The binder covered a mostly hydrophobic patch on the putative sporulation initiation phosphotransferase F from Nitrospiraceae, formed by the target's first helix and the loop leading into its C-terminal helix, with charged residues around the rim. All structures here were computed, and each verdict on binding is a prediction drawn from a modeled interface, not a measurement.

Target sequence: MKILVVDDEHLVRWFLERSLRKNGHEVITAHNVEDAAAKLNSENIDILFIDLRMPGKNGNDLIGKVDVRGKKPKVIVCSAFVTADREEELRQQGVCIIKKPFMLDEVNDAVEICKQKNDPFSTANSK

Starting minibinder, 85 residues: GSEREEIFERLYELLEERFAELLSDYSFKLELEDDTFFLAIMDEDGDPEFLYEMDADVSSEEELEELAEQMINTFMSYREARANQ

Backbone model:
């Protein structure tokens, strides 16, 4: 599908871009929250990969703003440090988390798992 | 400055040595941004396999050796777990 990768570190963007493209996805990148917001408005993004630890602006601001035309991309957070409380908060928002360090397989697994989060049968008592 | 560059170069040398000894079929990229090391490990085709991010809270030779060993051992442990599936 079409994936937007947002990270201020070029090695991380390169890693994710190359990995996801090799697995057959269309990938675009953004260096910061403002660039990412513009691309979310101009592209039909299926999955958003984002690092919460970016200079200047927190990726949390972008997560709150991803509602585009009544459809939201699925969100995967890639972070080295996340508290149990923050992890639970993200999970309540339907956000998937990859913790650093990670293998390529964890990226691919997160894509498959996160694609299924809004499956009607995955939360049977919340319709 | 020059002390951060020396720390980076020393870690790079330690990693080169360990890759040659233990992971000769792999290559790596190392970057230091502010106080964070980023290590990407790639296979023979240059395709990414593993990403490591660690706060660069090290300065002594002993600390750098331990960090290099931790990076290598973490990747080898992840790889071994995958091979046994």
């Amino acid at each position: 599908m079409k994936i937007l990768v947002v990270d201020d570190e070029h090695l991380v963007r390169w890693f994710l871009e190359r990995s996801l493209r090799k697995n057959g996805h269309e990938v675009i990148t953004a260096h910061n929250v403002e660039d990412a917001a513009a691309k979310l408005n101009s592209e039909n993004i299926d999955i958003l990969f984002i690092d919460l630890r970016m200079p200047g602006k927190n990726g949390n601001d972008l997560i709150g703003k991803v509602d585009v035309r009544g459809k939201k991309p699925k969100v995967i957070v890639c972070s080295a440090f996340v508290t149990a409380d923050r992890e639970e908060e993200l999970r309540q928002q339907g956000v998937c988390i990859i913790k650093k360090p990670f293998m390529l397989d964890e990226v691919n697994d997160a894509v498959e798992i996160c694609k299924q989060k809004n499956d009607p049968f995955s939360t049977a008592n919340s319709k | 400055g020059s002390e951060r560059e020396e720390i980076f170069e020393r870690l790079y040398e330690l990693l080169e040595e360990r890759f040659a000894e233990l992971l000769s079929d792999y290559s790596f990229k190392l970057e230091l941004e502010d106080d964070t090391f980023f290590l990407a490990i790639m296979d023979e085709d240059g395709d990414p396999e593993f990403l490591y991010e660690m706060d660069a809270d090290v300065s002594s030779e002993e600390e750098l050796e331990e960090l290099a060993e931790q990076m290598i051992n973490t990747f080898m442990s992840y790889r071994e777990a995958r091979a046994n599936q």

The binder's sheet lay across target L11, V12, W14 and F15. Its third strand formed backbone hydrogen bonds with target F102 and L104, and its second helix covered target M103. Each mutant was built on, and compared with, the best sequence so far, called the working design.

## Mutant 1: F38L, L51P, E53R

Together, F38L, L51P and E53R were predicted to diminish binding severely. The binder could not be placed reliably, leaving only the old contacts as clues. Binder L51 had hydrogen-bonded to the backbone of target F102, and proline lacks the amide hydrogen for strand pairing. E53R also reversed a charge facing target R53 and K100, while F38L removed a ring from target V12. Any of these could have contributed.

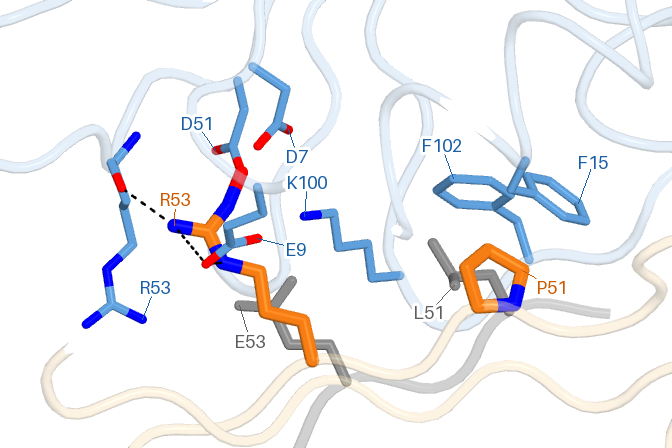
Binder edits L51P and E53R, with old side chains gray, new ones orange, and target residues including R53, K100 and F102 blue. Dashes in these pictures mark polar contacts in a single prediction; the text goes by what most predictions agree on, which may be fewer bonds.

## Mutant 2: K29R, P48F

K29R with P48F came out behind in the prediction, again without a dependable model of the complex. Binder K29 had rested on target L11 and W14, and the loop residue P48 against target W14, F15, R18 and S19. Phenylalanine may have been too bulky there, though this mutant could not separate the edits.

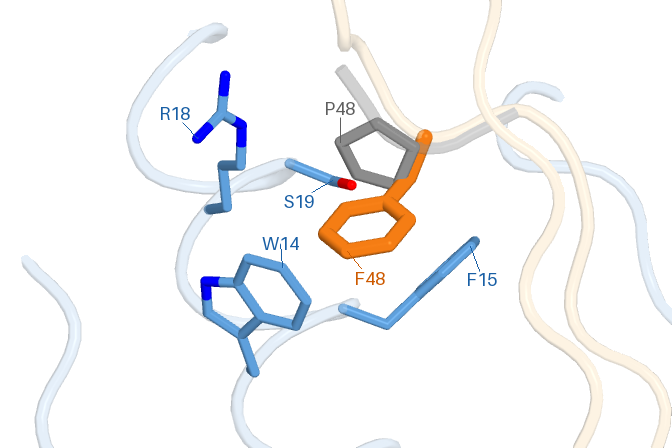
P48F beside target W14, F15, R18 and S19.

## Mutant 3: F50M, L51K, F75P

The combination of F50M, L51K and F75P was predicted to be very harmful, and no trustworthy arrangement emerged. All three original residues had met hydrophobic parts of the target. Lysine would bring a charge against target V12, F15 and F102, and proline could disrupt the binder's second helix, but the blame could not be apportioned.

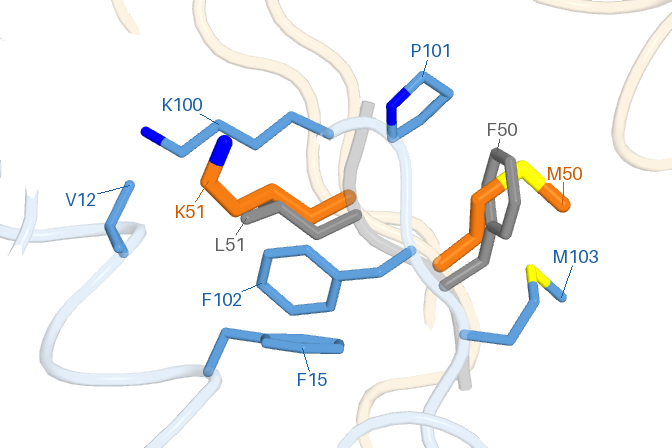
L51K and F50M with target V12, F15 and K100 through M103.

## Mutant 4: T36Q, D47Y, E53Q

T36Q, D47Y and E53Q left predicted binding about unchanged and were not kept. Binder Y47 still leaned on target K22 but gave up the salt bridges to it and R18. Binder Q53 traded salt bridges with target R53 and K100 for a hydrogen bond to K100, perhaps compensated by no longer repelling target D51. Binder position 36 stayed peripheral.

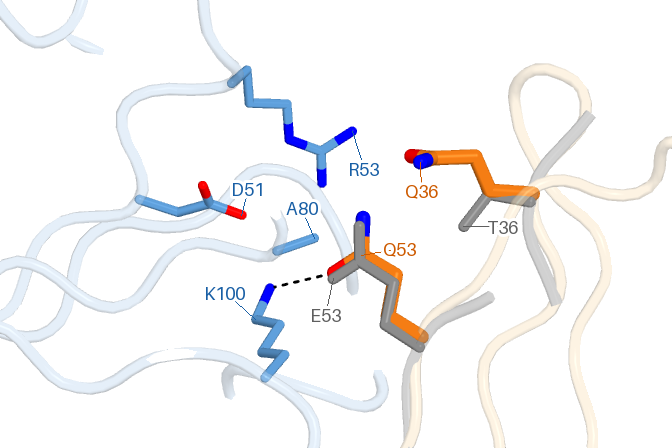
E53Q and T36Q near target D51, R53, A80 and K100.

## Mutant 5: F38Y

F38Y was predicted to be harmless but offered no gain, so it was dropped. From the second strand, either ring lay against target E9 and V12, suggesting that the site had room for a hydroxyl but little use for it.

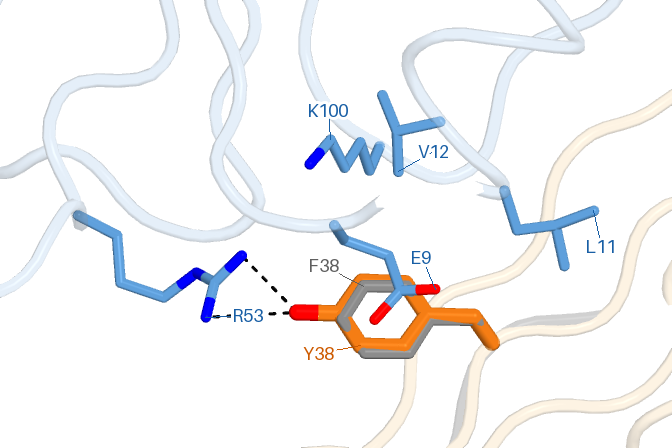
F38Y with target E9, L11 and V12.

## Mutant 6: E33H, R82H

E33H and R82H came out level with the working design in the prediction and were set aside. Binder H33 touched target E9 without the former charge repulsion, while binder H82 lost the salt bridge to target D105 and met M103 instead. A gain and a loss may have cancelled.

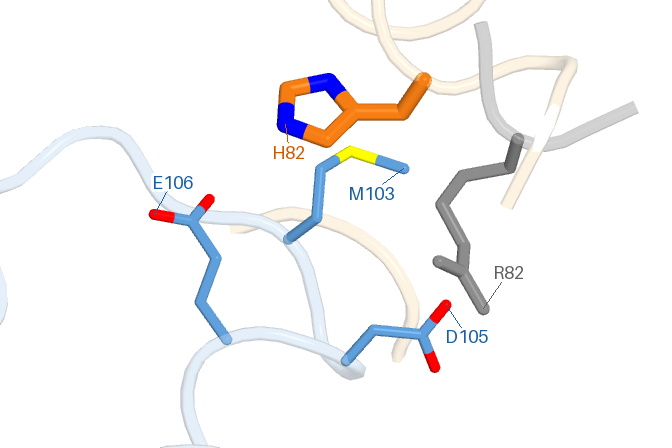
R82H near target M103, D105 and E106.

## Mutant 7: Y78M

Y78M was predicted to boost binding and entered the working design. On the binder's second helix, tyrosine had contacted only target M103, whereas methionine reached P101 and F102 as well. Its flexible, nonpolar side chain probably followed this hydrophobic loop more closely than a rigid ring could.

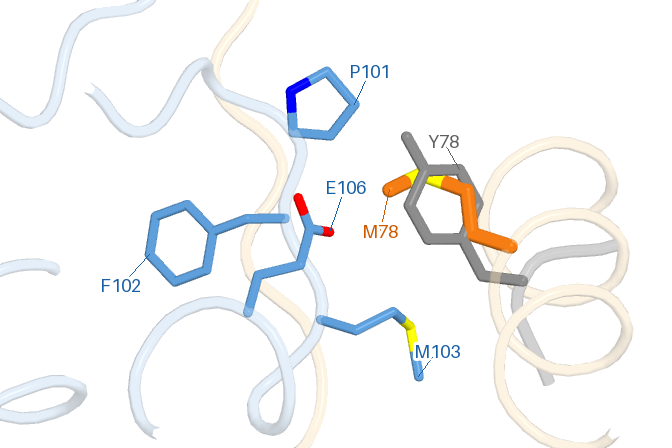
Y78M against target P101, F102 and M103.

## Mutant 8: E33K, Y52A

E33K with Y52A came out ahead in the prediction, and both were carried forward. The first-strand glutamate had sat unfavorably near target E9; lysine instead formed a salt bridge with target D8 and a hydrogen bond to its backbone. Binder A52 kept little of the tyrosine's contact with target P101. Matching the acidic loop is an attractive explanation, but neither edit was tested alone.

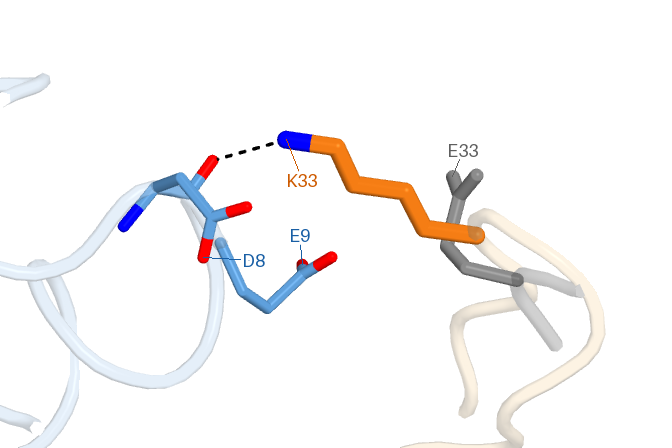
E33K beside target D8 and E9.

## Mutant 9: L39V, E49I, F50Y

L39V, E49I and F50Y were predicted to be helpful as a set, and all joined the working design. The contacts did not explain why. Binder position 39 still only grazed target L11, position 49 kept its backbone hydrogen bond to target L104, and the ring at 50 stayed on target P101 and M103.

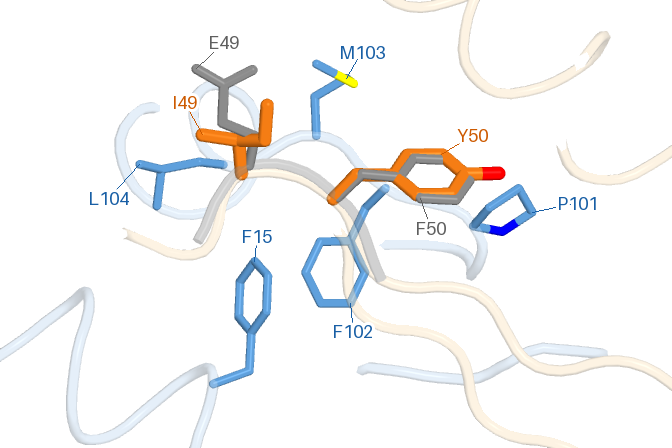
F50Y and E49I along target P101 through L104.

## Mutant 10: V39R, M42F

V39R plus M42F fell far behind in the prediction. Binder F42 met target W14 as methionine had, but binder K29 lost that tryptophan, and binder E31 lost a hydrogen bond to target H10. Binder R39 made no lasting target contact. The ring may have displaced its neighbors, or arginine may have unsettled the binder's own fold.

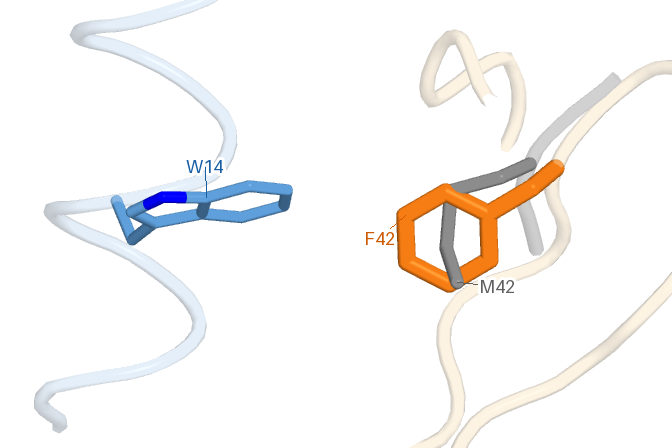
M42F next to target W14.

## Mutant 11: K29R

On its own, K29R was predicted to be harmless, though it was not adopted. Arginine lay along target L11 and W14 much as lysine had, and losing the bond from binder E31 to target H10 had no evident cost. This pointed toward P48F as the problem in mutant 2, although the background had since changed.

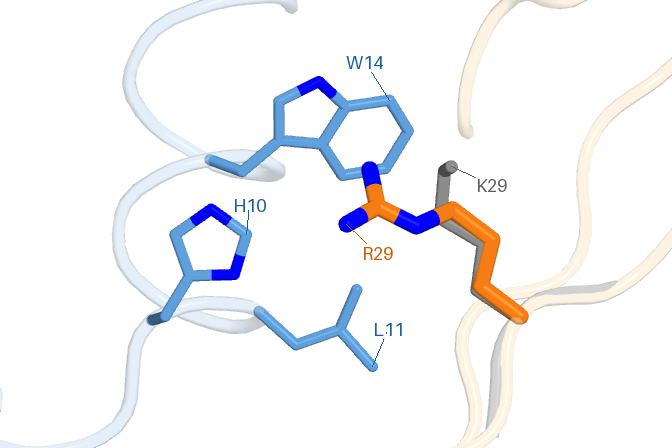
K29R with target H10, L11 and W14.

## Mutant 12: E31A, R79Y

Pairing E31A with R79Y made little difference to predicted binding. Binder A31 still touched target L11, shedding both the hydrogen bond to target H10 and the repulsion from E9, which may have balanced. Binder Y79 only brushed target M103, and binder R82 gained a salt bridge to target E106. Neither edit was retained.

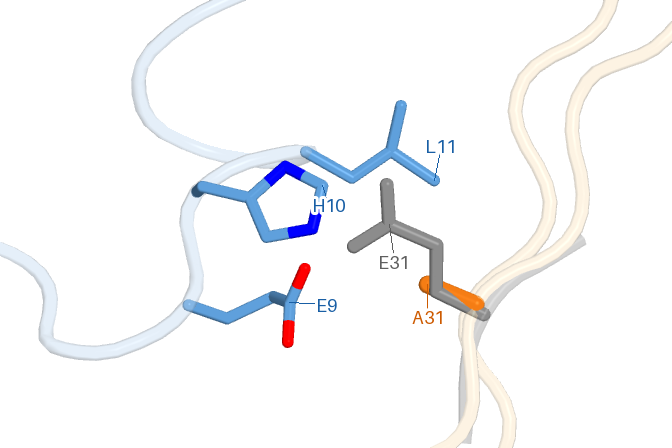
E31A near target E9, H10 and L11.

## Mutant 13: R79Y

R79Y alone came out even in the prediction and was left out. This time the tyrosine settled against target M103, which arginine had scarcely reached. With binder F75 and M78 already there, further coverage apparently added little.

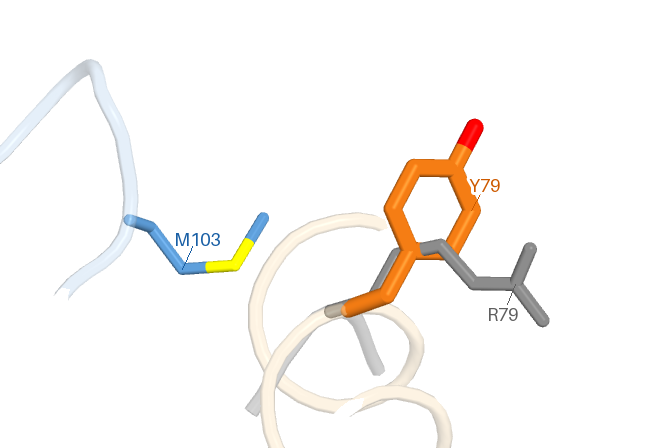
R79Y beside target M103.

## Mutant 14: E53Q

E53Q was predicted to neither boost nor diminish binding, so glutamate stayed. As in mutant 4, a hydrogen bond to target K100 replaced the salt bridges to target R53 and K100, and the repulsion from target D51 disappeared. This pocket of mixed charge seemed to suit an amide about as well as an acid.

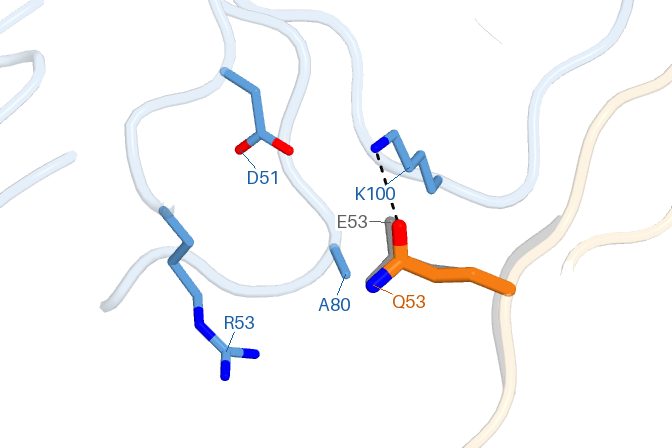
E53Q among target D51, R53, A80 and K100.

## Mutant 15: P48V

P48V was predicted to diminish binding sharply. Valine remained on target W14 and F15 but lost R18. Proline also restricts the backbone, and it may have shaped the loop leading into the binder's third strand. That would fit the setback in the mutant carrying phenylalanine here too.

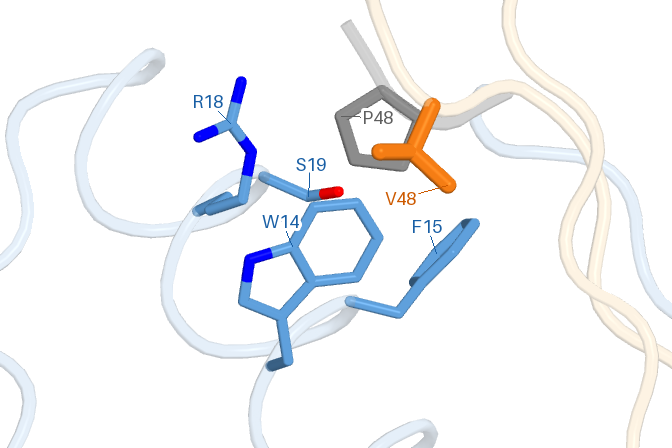
P48V against target W14, F15, R18 and S19.

## Mutant 16: L22E, D25G, K29R

L22E, D25G and K29R were together predicted to be harmless, and the working design stood. Binder positions 22 and 25 lay outside the interface, and arginine again preserved the contacts with target L11 and W14. Binder E53 lost its salt bridge to target R53, consistent with that pairing being dispensable.

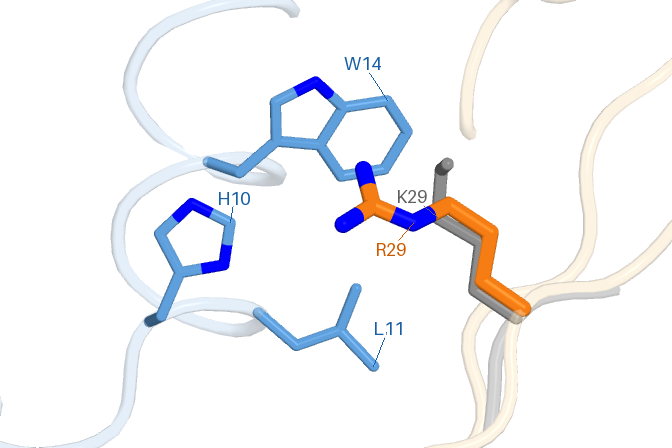
K29R alongside target H10, L11 and W14.

## Mutant 17: L51D

L51D came out far behind in the prediction. Aspartate kept the backbone hydrogen bond to target F102 and even gained a salt bridge with target K100, but lost contact with V12. Stripping water from a carboxylate beside target F15 and F102 probably cost more than the bridge returned. Mutant 3, with lysine here, fitted the same preference for a nonpolar residue.

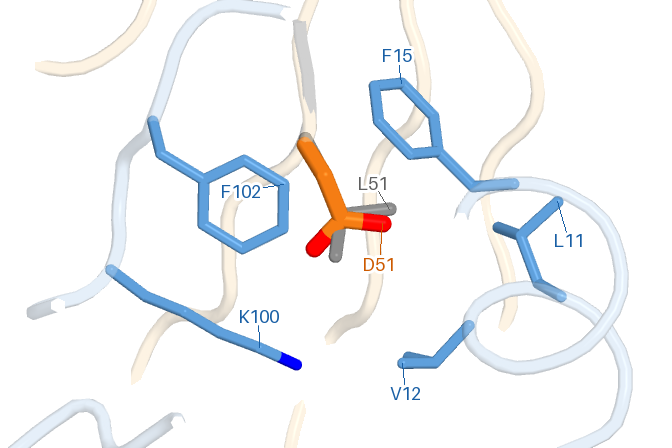
L51D with target V12, F15, K100 and F102.

## Mutant 18: E31Y, A40M, R82K

E31Y, A40M and R82K were predicted to be strongly harmful in combination. Binder M40 extended beyond target L11 onto W14 and F15, while binder K29 and M42 both lost W14, suggesting crowding. However, binder Y31 also lost the hydrogen bond to target H10, and binder K82 lacked the salt bridges to target D105 and D109, so no single cause was established.

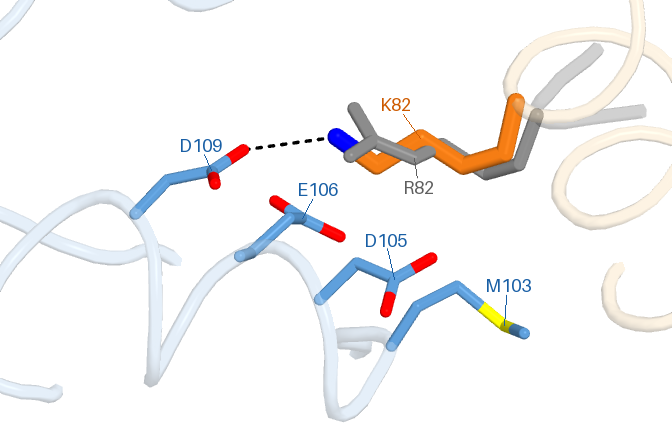
R82K near target M103, D105, E106 and D109.

## What the target wants

The best design was mutant 9, carrying E33K, L39V, E49I, F50Y, Y52A and Y78M. It came out far ahead of the start in the prediction, with a confidently modeled interface.

Final sequence: GSEREEIFERLYELLEERFAELLSDYSFKLELKDDTFFVAIMDEDGDPIYLAEMDADVSSEEELEELAEQMINTFMSMREARANQ

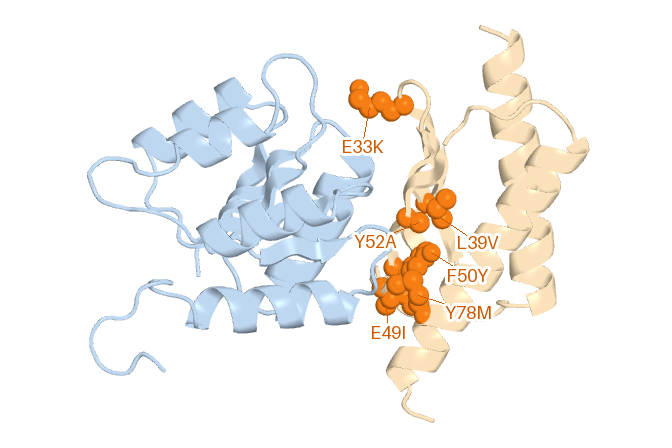
The final complex, with the target pale blue, the binder pale orange and side chains that differ from the start as orange spheres.

The predictions favored a binder strand paired through positions 49 and 51 with the backbone of target L104 and F102, surrounded by well-fitted nonpolar side chains. Single edits gave the clearest support to leucine at binder position 51 against target V12, F15 and F102, proline at 48 against the target's first helix, and methionine at 78 over target P101 to M103. Either phenylalanine or tyrosine served at binder positions 38 and 50, and lysine or arginine at 29.

At the rim, the predictions favored lysine at binder position 33 near target D8 and E9, although it arrived with Y52A and its salt bridge was absent from the final model. Binder position 53 accepted glutamate or glutamine. The predictions argued against a charge at binder position 51 or replacing its P48 and, less certainly, against proline within the strand or helix, arginine at 39, and extra bulk at 40 or 42 around target W14.